Biochemist: Our target is a phage tail assembly protein, or possibly one domain of it, with this sequence: MNAVIDPKEFDAAQAAAAKAAAAADPYTYTHKLQKPLDYEGKHYESLTFNWGKLTGNDSIAIEAELTALNQPVIIPSMSAGYLIRMACRACTEPIGVDVIGAMSIRDYNTIRTKARNFLLRSDL

The starting binder is a nanobody: QVQLQESGGGSVQAGGSLRLSCVASGSSISNYFVDWYRQAPGKQRELVAGISDRGKADYGDFVKGRFTISRDNAKNTVYLQMDSLKPEDTAVYYCAADYWYATENDDEYWGHGTQVTVSS

Here is the predicted structure of the unmutated complex.
């Protein structure tokens, strides 16, 4: 790709990339930890979140958990407690909020933001 | 690839207003979520406001209705209107863009920041 690129060839390449992304499930996010984590005998370098597997039952369960902790959710996209529990439920590995809480603050904030972006664009 | 440049920062007295701009170049911003973050010296970076590619906005709890995020895709620009400013709002403000269906954490872009200083 070091020659002059025909605009039609560039558009075709972009269309092919968009099609590949759509086929790969656009609700899946892989986070490469900026700081790899060793937690309770397990080593983490990346985590994959499948937002698309979440249903209304997940939201109901998360809100019930937070209500029991006296942290009721008013607006899910603005609740850190909701967002990190949503991420845990979406994760392909079984993790709890304690794993996310042990990450560097940069990794925590990025994962929280990706969960928020999913909610902000869609209804759960 | 998107390049972001913030502007509109400066010094203002408490109770005053500023309007920050985040201008994108290199690509259209229309398919990106855009967030404003701020970072005060010695503190962690915190989310101020965000706006989806479809125009839906959310705000950090500390904003309490004082700030408004908006976008103008024709100008490739996202704005943060900041009213009723307090000394606690003093920070460097950054915009960040993330593609609406990002699949990896290296899909986001950051501006260089603009200083906001609020005097009591």
């Amino acid at each position: 790709m070091n020659a002059v690129i025909d605009p039609k060839e560039f558009d075709a390449a972009q269309a092919a990339a968009a099609k590949a992304a759509a086929a790969a499930d656009p609700y899946t996010y892989t986070h490469k930890l900026q700081k790899p984590l060793d937690y309770e005998g397990k080593h983490y370098e990346s985590l994959t979140f499948n937002w698309g597997k979440l249903t209304g039952n997940d939201s109901i369960a998360i809100e019930a958990e937070l209500t029991a902790l006296n942290q009721p959710v008013i607006i899910p996209s603005m609740s850190a407690g909701y967002l990190i529990r949503m991420a845990c439920r979406a994760c392909t590995e079984p993790i709890g909020v304690d794993v996310i809480g042990a990450m560097s603050i940069r990794d925590y904030n990025t994962i929280r933001t990706k969960a928020r972006n999913f909610l902000l664009r869609s209804d759960l | 690839q998107v390049q972001l440049q913030e502007s509109g920062g400066g010094s203002v007295q408490a109770g005053g207003s500023l309007r920050l701009s985040c201008v994108a170049s290199g690509s259209s911003i229309s398919n990106y979520f855009v967030d404003w973050y701020r970072q005060a010296p010695g503190k962690q970076r915190e989310l101020v406001a965000g706006i989806s590619d479809r125009g839906k906005a959310d705000y950090g709890d500390f904003v309490k209705g004082r700030f408004t995020i908006s976008r103008d895709n024709a100008k490739n620009t996202v704005y943060l209107q900041m009213d009723s400013l307090k000394p606690e709002d003093t920070a460097v403000y950054y915009c960040a863009a993330d593609y609406w269906y990002a699949t990896e954490n290296d899909d986001e872009y950051w501006g260089h920041g603009t200083q906001v200083t609020v005097s009591s």

Where on the target does it sit?

Structural biologist: Mainly along a positively charged helix carrying Lys114, Arg116, Asn117 and Leu120, with Arg121 just beyond. The binder's CDR3 loop also reaches a target strand around Thr30. Numbering is sequential along each chain, not by an antibody scheme. Every structure here, and every gain, loss or tie, is computed rather than measured.

Biochemist: Call the best design so far the template. What does the replacement Tyr101→Trp do in CDR3?

Structural biologist: Predicted binding is essentially unchanged, so the template stays. The tyrosine rests on target Pro26, whereas tryptophan lies against target Ala18 and Lys19. Binder Asp58 also gains a hydrogen bond to target Ser77. The larger ring seems to trade one surface for another without net benefit.

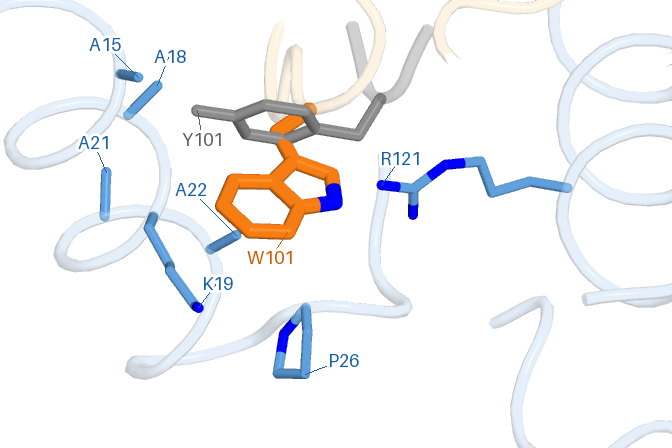
Tyr101→Trp with the old side chain gray, the new one orange and target residues, including Ala18, Lys19 and Pro26, blue. Dashes in these pictures mark polar contacts in a single prediction; some don't hold up in repeat predictions, and the text doesn't count them.

Biochemist: What about Arg54→Leu in CDR2?

Structural biologist: It ties in silico and is not kept. Arginine lies against target Arg121, putting like charges close together. Leucine keeps the contact without the charge, but the binder shifts: its Tyr101 reaches target Lys19, and its Tyr37 loses a hydrogen bond to target Thr113. These effects may cancel.

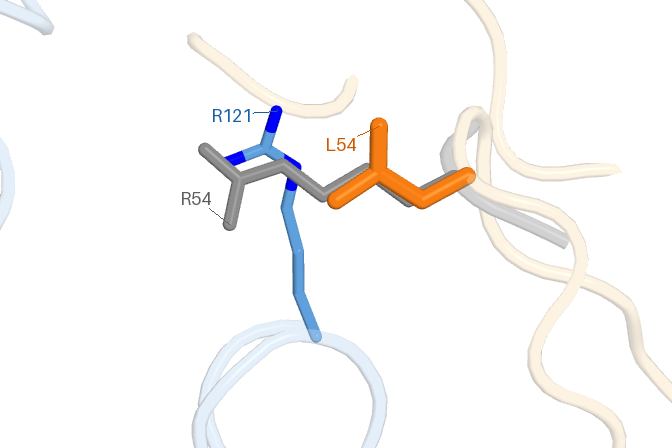
Arg54→Leu beside target Arg121, with the old binder laid onto the new pose.

Biochemist: And next door, Asp53→Thr?

Structural biologist: Predicted binding is sharply reduced, so Asp53 stays. The aspartate presses against target Arg121 and forms a salt bridge with it. Neutral threonine cannot supply that charge pairing, and the mutant has no reliable placement on the target. I infer that this bridge anchors CDR2.

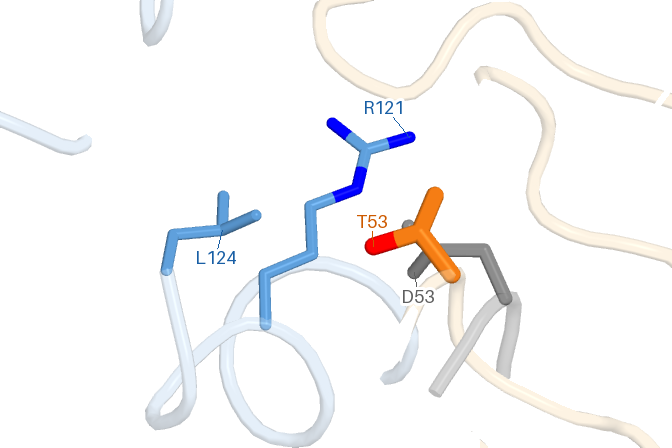
Asp53→Thr with target Arg121 and Leu124.

Biochemist: How does Gly50→Ala, also in CDR2, fare?

Structural biologist: This mutant is expected to be a weaker binder and is dropped. Glycine only grazes target Arg116, and alanine brushes Arg116 and Leu120. Binder Leu47 moves from target Arg116 to Met78, while binder Asp58 exchanges its Arg116 salt bridge for a hydrogen bond to target Ser77. Binder Tyr37 also loses its bond to target Thr113. Even a methyl group may crowd the arrangement around Arg116.

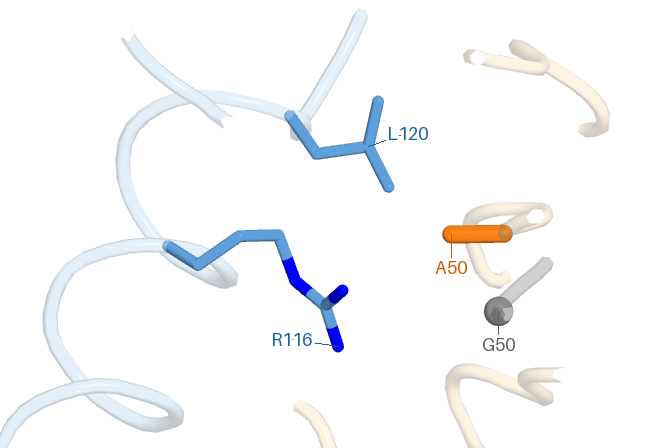
Gly50→Ala with target Arg116 and Leu120.

Biochemist: What happens with Asp106→Ser in CDR3?

Structural biologist: Predicted binding is improved, and this becomes the template. Neither residue holds a steady target contact here, but the pose shifts. Binder Trp100 gains packing against target Asn117 and Phe118, and binder Asp58 hydrogen-bonds to target Ser77, although binder Tyr37 lets go of target Thr113. The benefit looks indirect; perhaps removing the charge lets the loop settle differently.

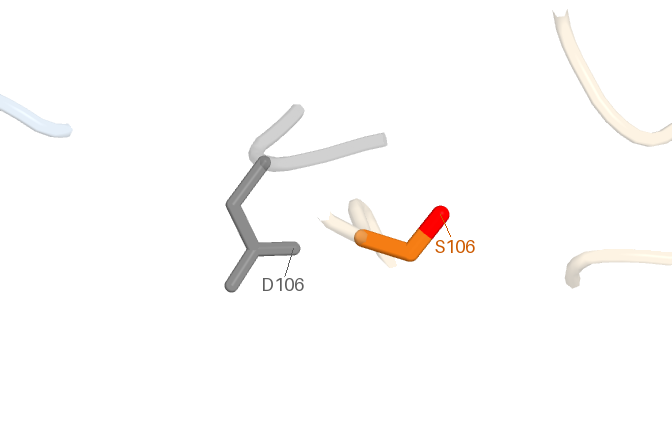
Asp106→Ser, with no target residue close enough to draw.

Biochemist: And Ser28→Leu in CDR1?

Structural biologist: It underperforms in silico, so serine remains. Serine lightly touches target Phe10 and Gln14, while leucine just reaches target Asp11. The hydrophobic side chain finds little to bury itself against, but such faint contacts don't really explain the loss.

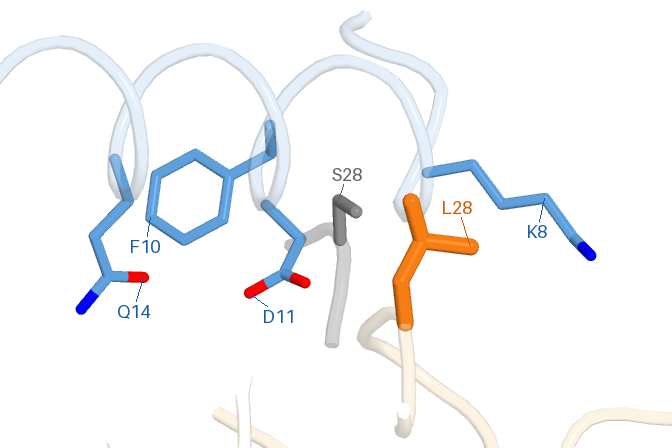
Ser28→Leu with target Phe10, Asp11 and Gln14.

Biochemist: What does Asp35→Leu do in the same CDR?

Structural biologist: It is predicted to impair binding severely and is discarded. Aspartate forms a salt bridge with target Arg116; with leucine, no dependable pose emerges. Leucine has a similar branched shape but no charge, which suggests that the arginine needs an acidic partner here.

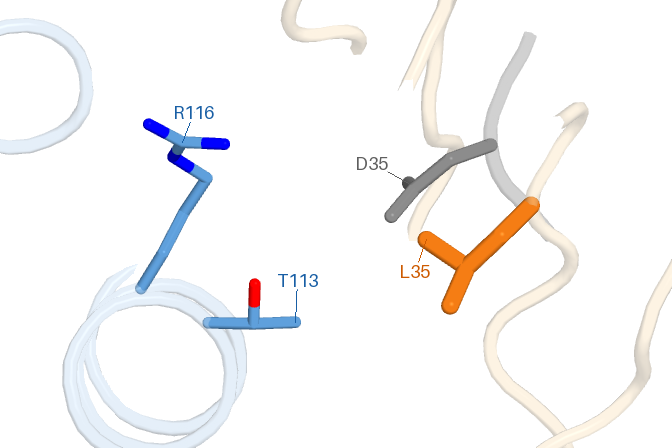
Asp35→Leu with target Thr113 and Arg116.

Biochemist: Back in CDR2, what about Gly50→Phe?

Structural biologist: Predicted binding is greatly reduced, and glycine stays. Where glycine hardly meets the target, the ring lies against Met78, Arg116 and Leu120. The binder shifts, and its Tyr101 picks up target Ala22. However, binder Leu47 leaves target Arg116, and binder Asp58 loses both its Arg116 salt bridge and its contact with Leu120. As with alanine, added bulk appears to displace more valuable interactions.

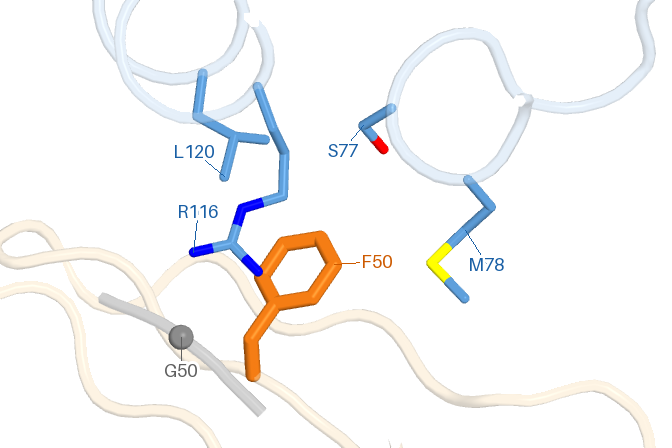
Gly50→Phe with target Met78, Arg116 and Leu120.

Biochemist: How does Phe33→Leu in CDR1 compare?

Structural biologist: It outperforms the template in silico and is carried forward with Ser106. Phenylalanine contacts target Asn117, Leu120 and Arg121, whereas leucine sits against Arg116 and Asn117. In the shifted pose, binder Ser52 meets target Arg121 and binder Asp98 gains packing against target Thr113 and Lys114, though binder Trp100 loses target Asn117. A smaller hydrophobic side chain may let the surrounding loops fit the helix better.

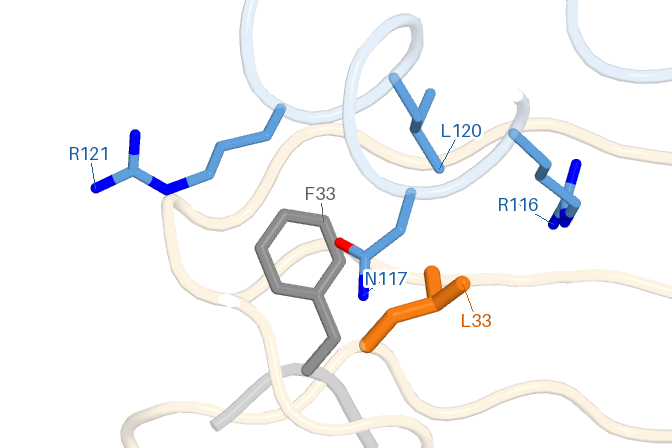
Phe33→Leu with target Arg116, Asn117, Leu120 and Arg121.

Biochemist: And Tyr101→Gly in CDR3?

Structural biologist: This replacement is predicted to improve binding and joins the template. Tyrosine by now leans on target Lys19 and Ala22, while glycine merely skims target Pro26. In exchange, binder Trp100 regains target Asn117, and the backbone of binder Tyr99 hydrogen-bonds to that same residue. Glycine's small size and flexibility probably help its neighbours reach the helix.

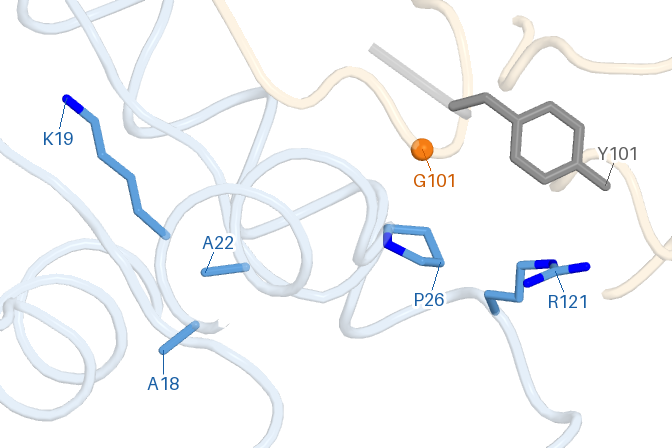
Tyr101→Gly with target Lys19, Ala22 and Pro26.

Biochemist: From there, what does Gly101→Trp do?

Structural biologist: Predicted binding is reduced, so glycine is retained. In place of glycine's light touch on target Pro26, tryptophan packs against target Ala18 and Ala22 and hydrogen-bonds to the Ala18 backbone. Meanwhile, binder Trp100 loses target Tyr27, Asn117 and Phe118. This fits the earlier tie between tyrosine and tryptophan: either ring seems to cost the loop more than it contributes.

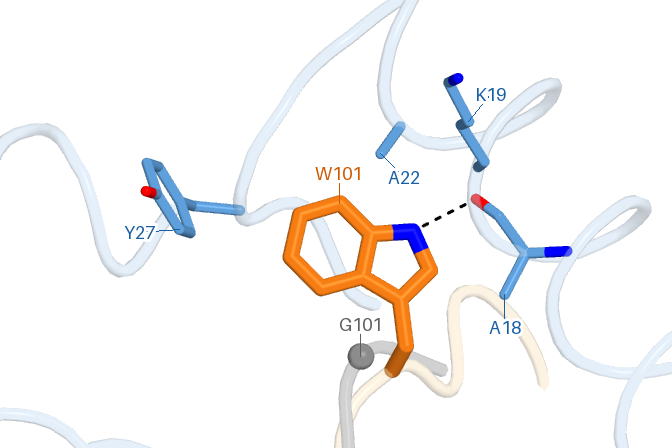
Gly101→Trp with target Ala18, Ala22 and Tyr27, the old binder laid onto the new pose.

Biochemist: What about Lys56→Arg in CDR2?

Structural biologist: The mutant is expected to bind about as well as the template, which keeps lysine. Both long side chains rest on target Leu120. Arginine adds a hydrogen bond to the backbone of target Ser122, but that may be worth little if water can satisfy the same groups.

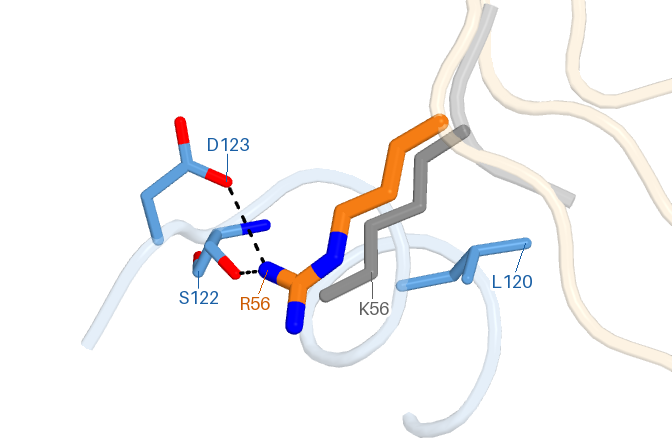
Lys56→Arg with target Leu120, Ser122 and Asp123.

Biochemist: And Tyr99→Arg in CDR3?

Structural biologist: Predicted binding stays about level, and tyrosine remains. Either residue hydrogen-bonds to target Asn117 through its own backbone, which probably explains why such different side chains are tolerated.

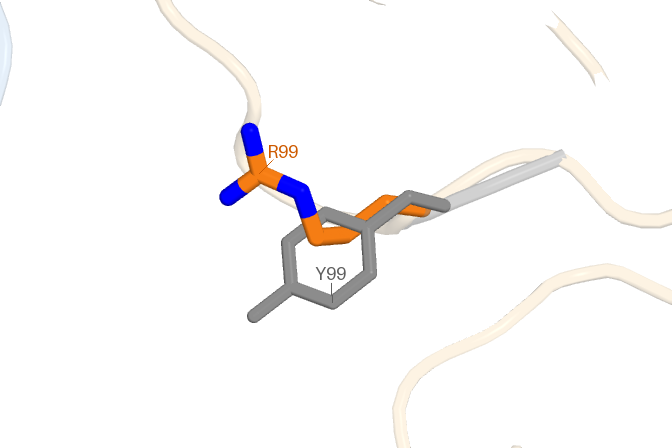
Tyr99→Arg, with no target residue near enough to show.

Biochemist: What comes of Asn105→Asp, further along that loop?

Structural biologist: It roughly matches the template in silico and is not adopted. Asparagine lies along target His31 and Lys32, with hydrogen bonds to the backbones of Thr30 and Lys32. Aspartate gives these up and only grazes target Lys114. Binder Thr103 loses its backbone bond to target Thr30, and binder Ser106 loses a hydrogen bond it has by now formed with target Lys114. New packing may compensate: binder Trp100, Ala102 and Ser106 meet target Pro26, Ala24 and Tyr29, respectively.

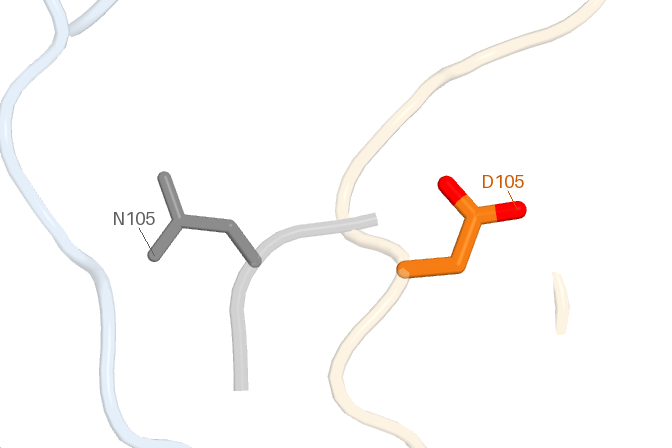
Asn105→Asp, with the old binder laid onto the new pose and no target residue close enough to draw.

Biochemist: How does Leu33→Ser fare in CDR1?

Structural biologist: It is predicted to impair binding, so leucine stays. Serine hydrogen-bonds to target Asn117 but gives up leucine's packing against Arg116 and Asn117, and binder Asp98 loses its backbone bond to that asparagine. Taken with phenylalanine, this suggests that shrinking the side chain helps only while enough nonpolar surface remains.

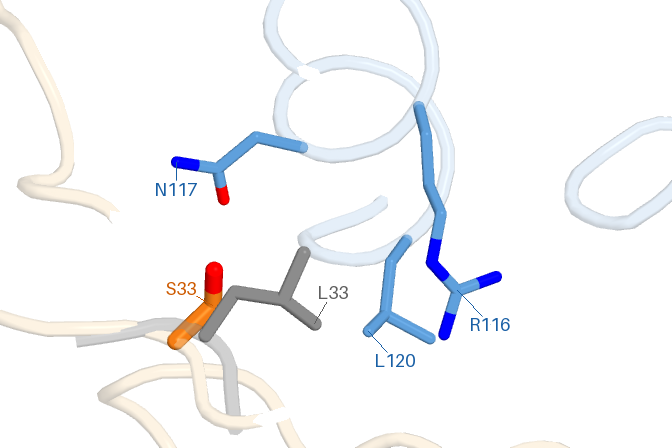
Leu33→Ser with target Arg116, Asn117 and Leu120.

Biochemist: And Arg54→Lys in CDR2?

Structural biologist: Predicted binding is effectively unchanged, and arginine is retained. Lysine likewise lies against target Arg121 with a like charge, while binder Trp100 loses contact with target Tyr27. Since leucine also ties here, the charge at this position seems to matter little.

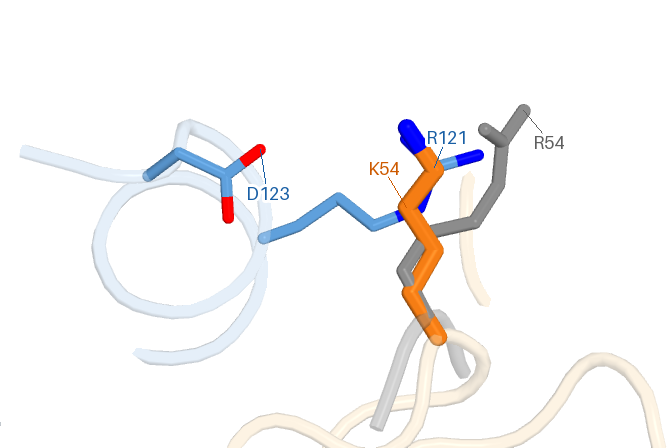
Arg54→Lys with target Arg121 and Asp123.

Biochemist: Which design is best overall?

Structural biologist: The one combining Phe33→Leu, Tyr101→Gly and Asp106→Ser. It is expected to be a far stronger binder than the starting nanobody, and its interface is modelled with confidence. Its sequence is: QVQLQESGGGSVQAGGSLRLSCVASGSSISNYLVDWYRQAPGKQRELVAGISDRGKADYGDFVKGRFTISRDNAKNTVYLQMDSLKPEDTAVYYCAADYWGATENSDEYWGHGTQVTVSS

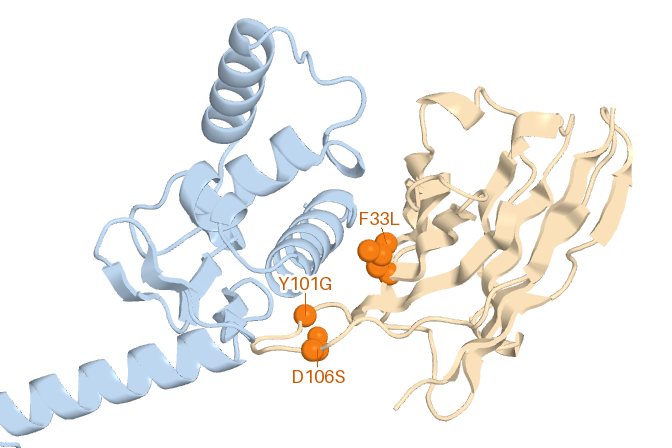
The final complex, with the target pale blue, the binder pale orange and side chains that differ from the start as orange spheres.

Biochemist: So what does this target want from a binder?

Structural biologist: The predictions favor acidic partners for its basic residues, most clearly binder Asp35 for target Arg116 and binder Asp53 for target Arg121. Binder Asp58 and Asp98 also bridge to target Arg116 and Lys114, and the broad ring of binder Trp100 covers target Tyr27, Asn117, Phe118 and Arg121, though no mutant tests those three positions directly.

Around these contacts, the predictions favor a medium-sized hydrophobic residue at binder position 33, glycine at 50 and 101, and serine over aspartate at 106. Positions 54, 56, 99 and 105 tolerate the replacements tried. The changes to avoid are removing the charge at 35 or 53, putting leucine at 28 or serine at 33, and adding bulk at 50 or 101, where new contacts appear to come at the expense of better ones nearby.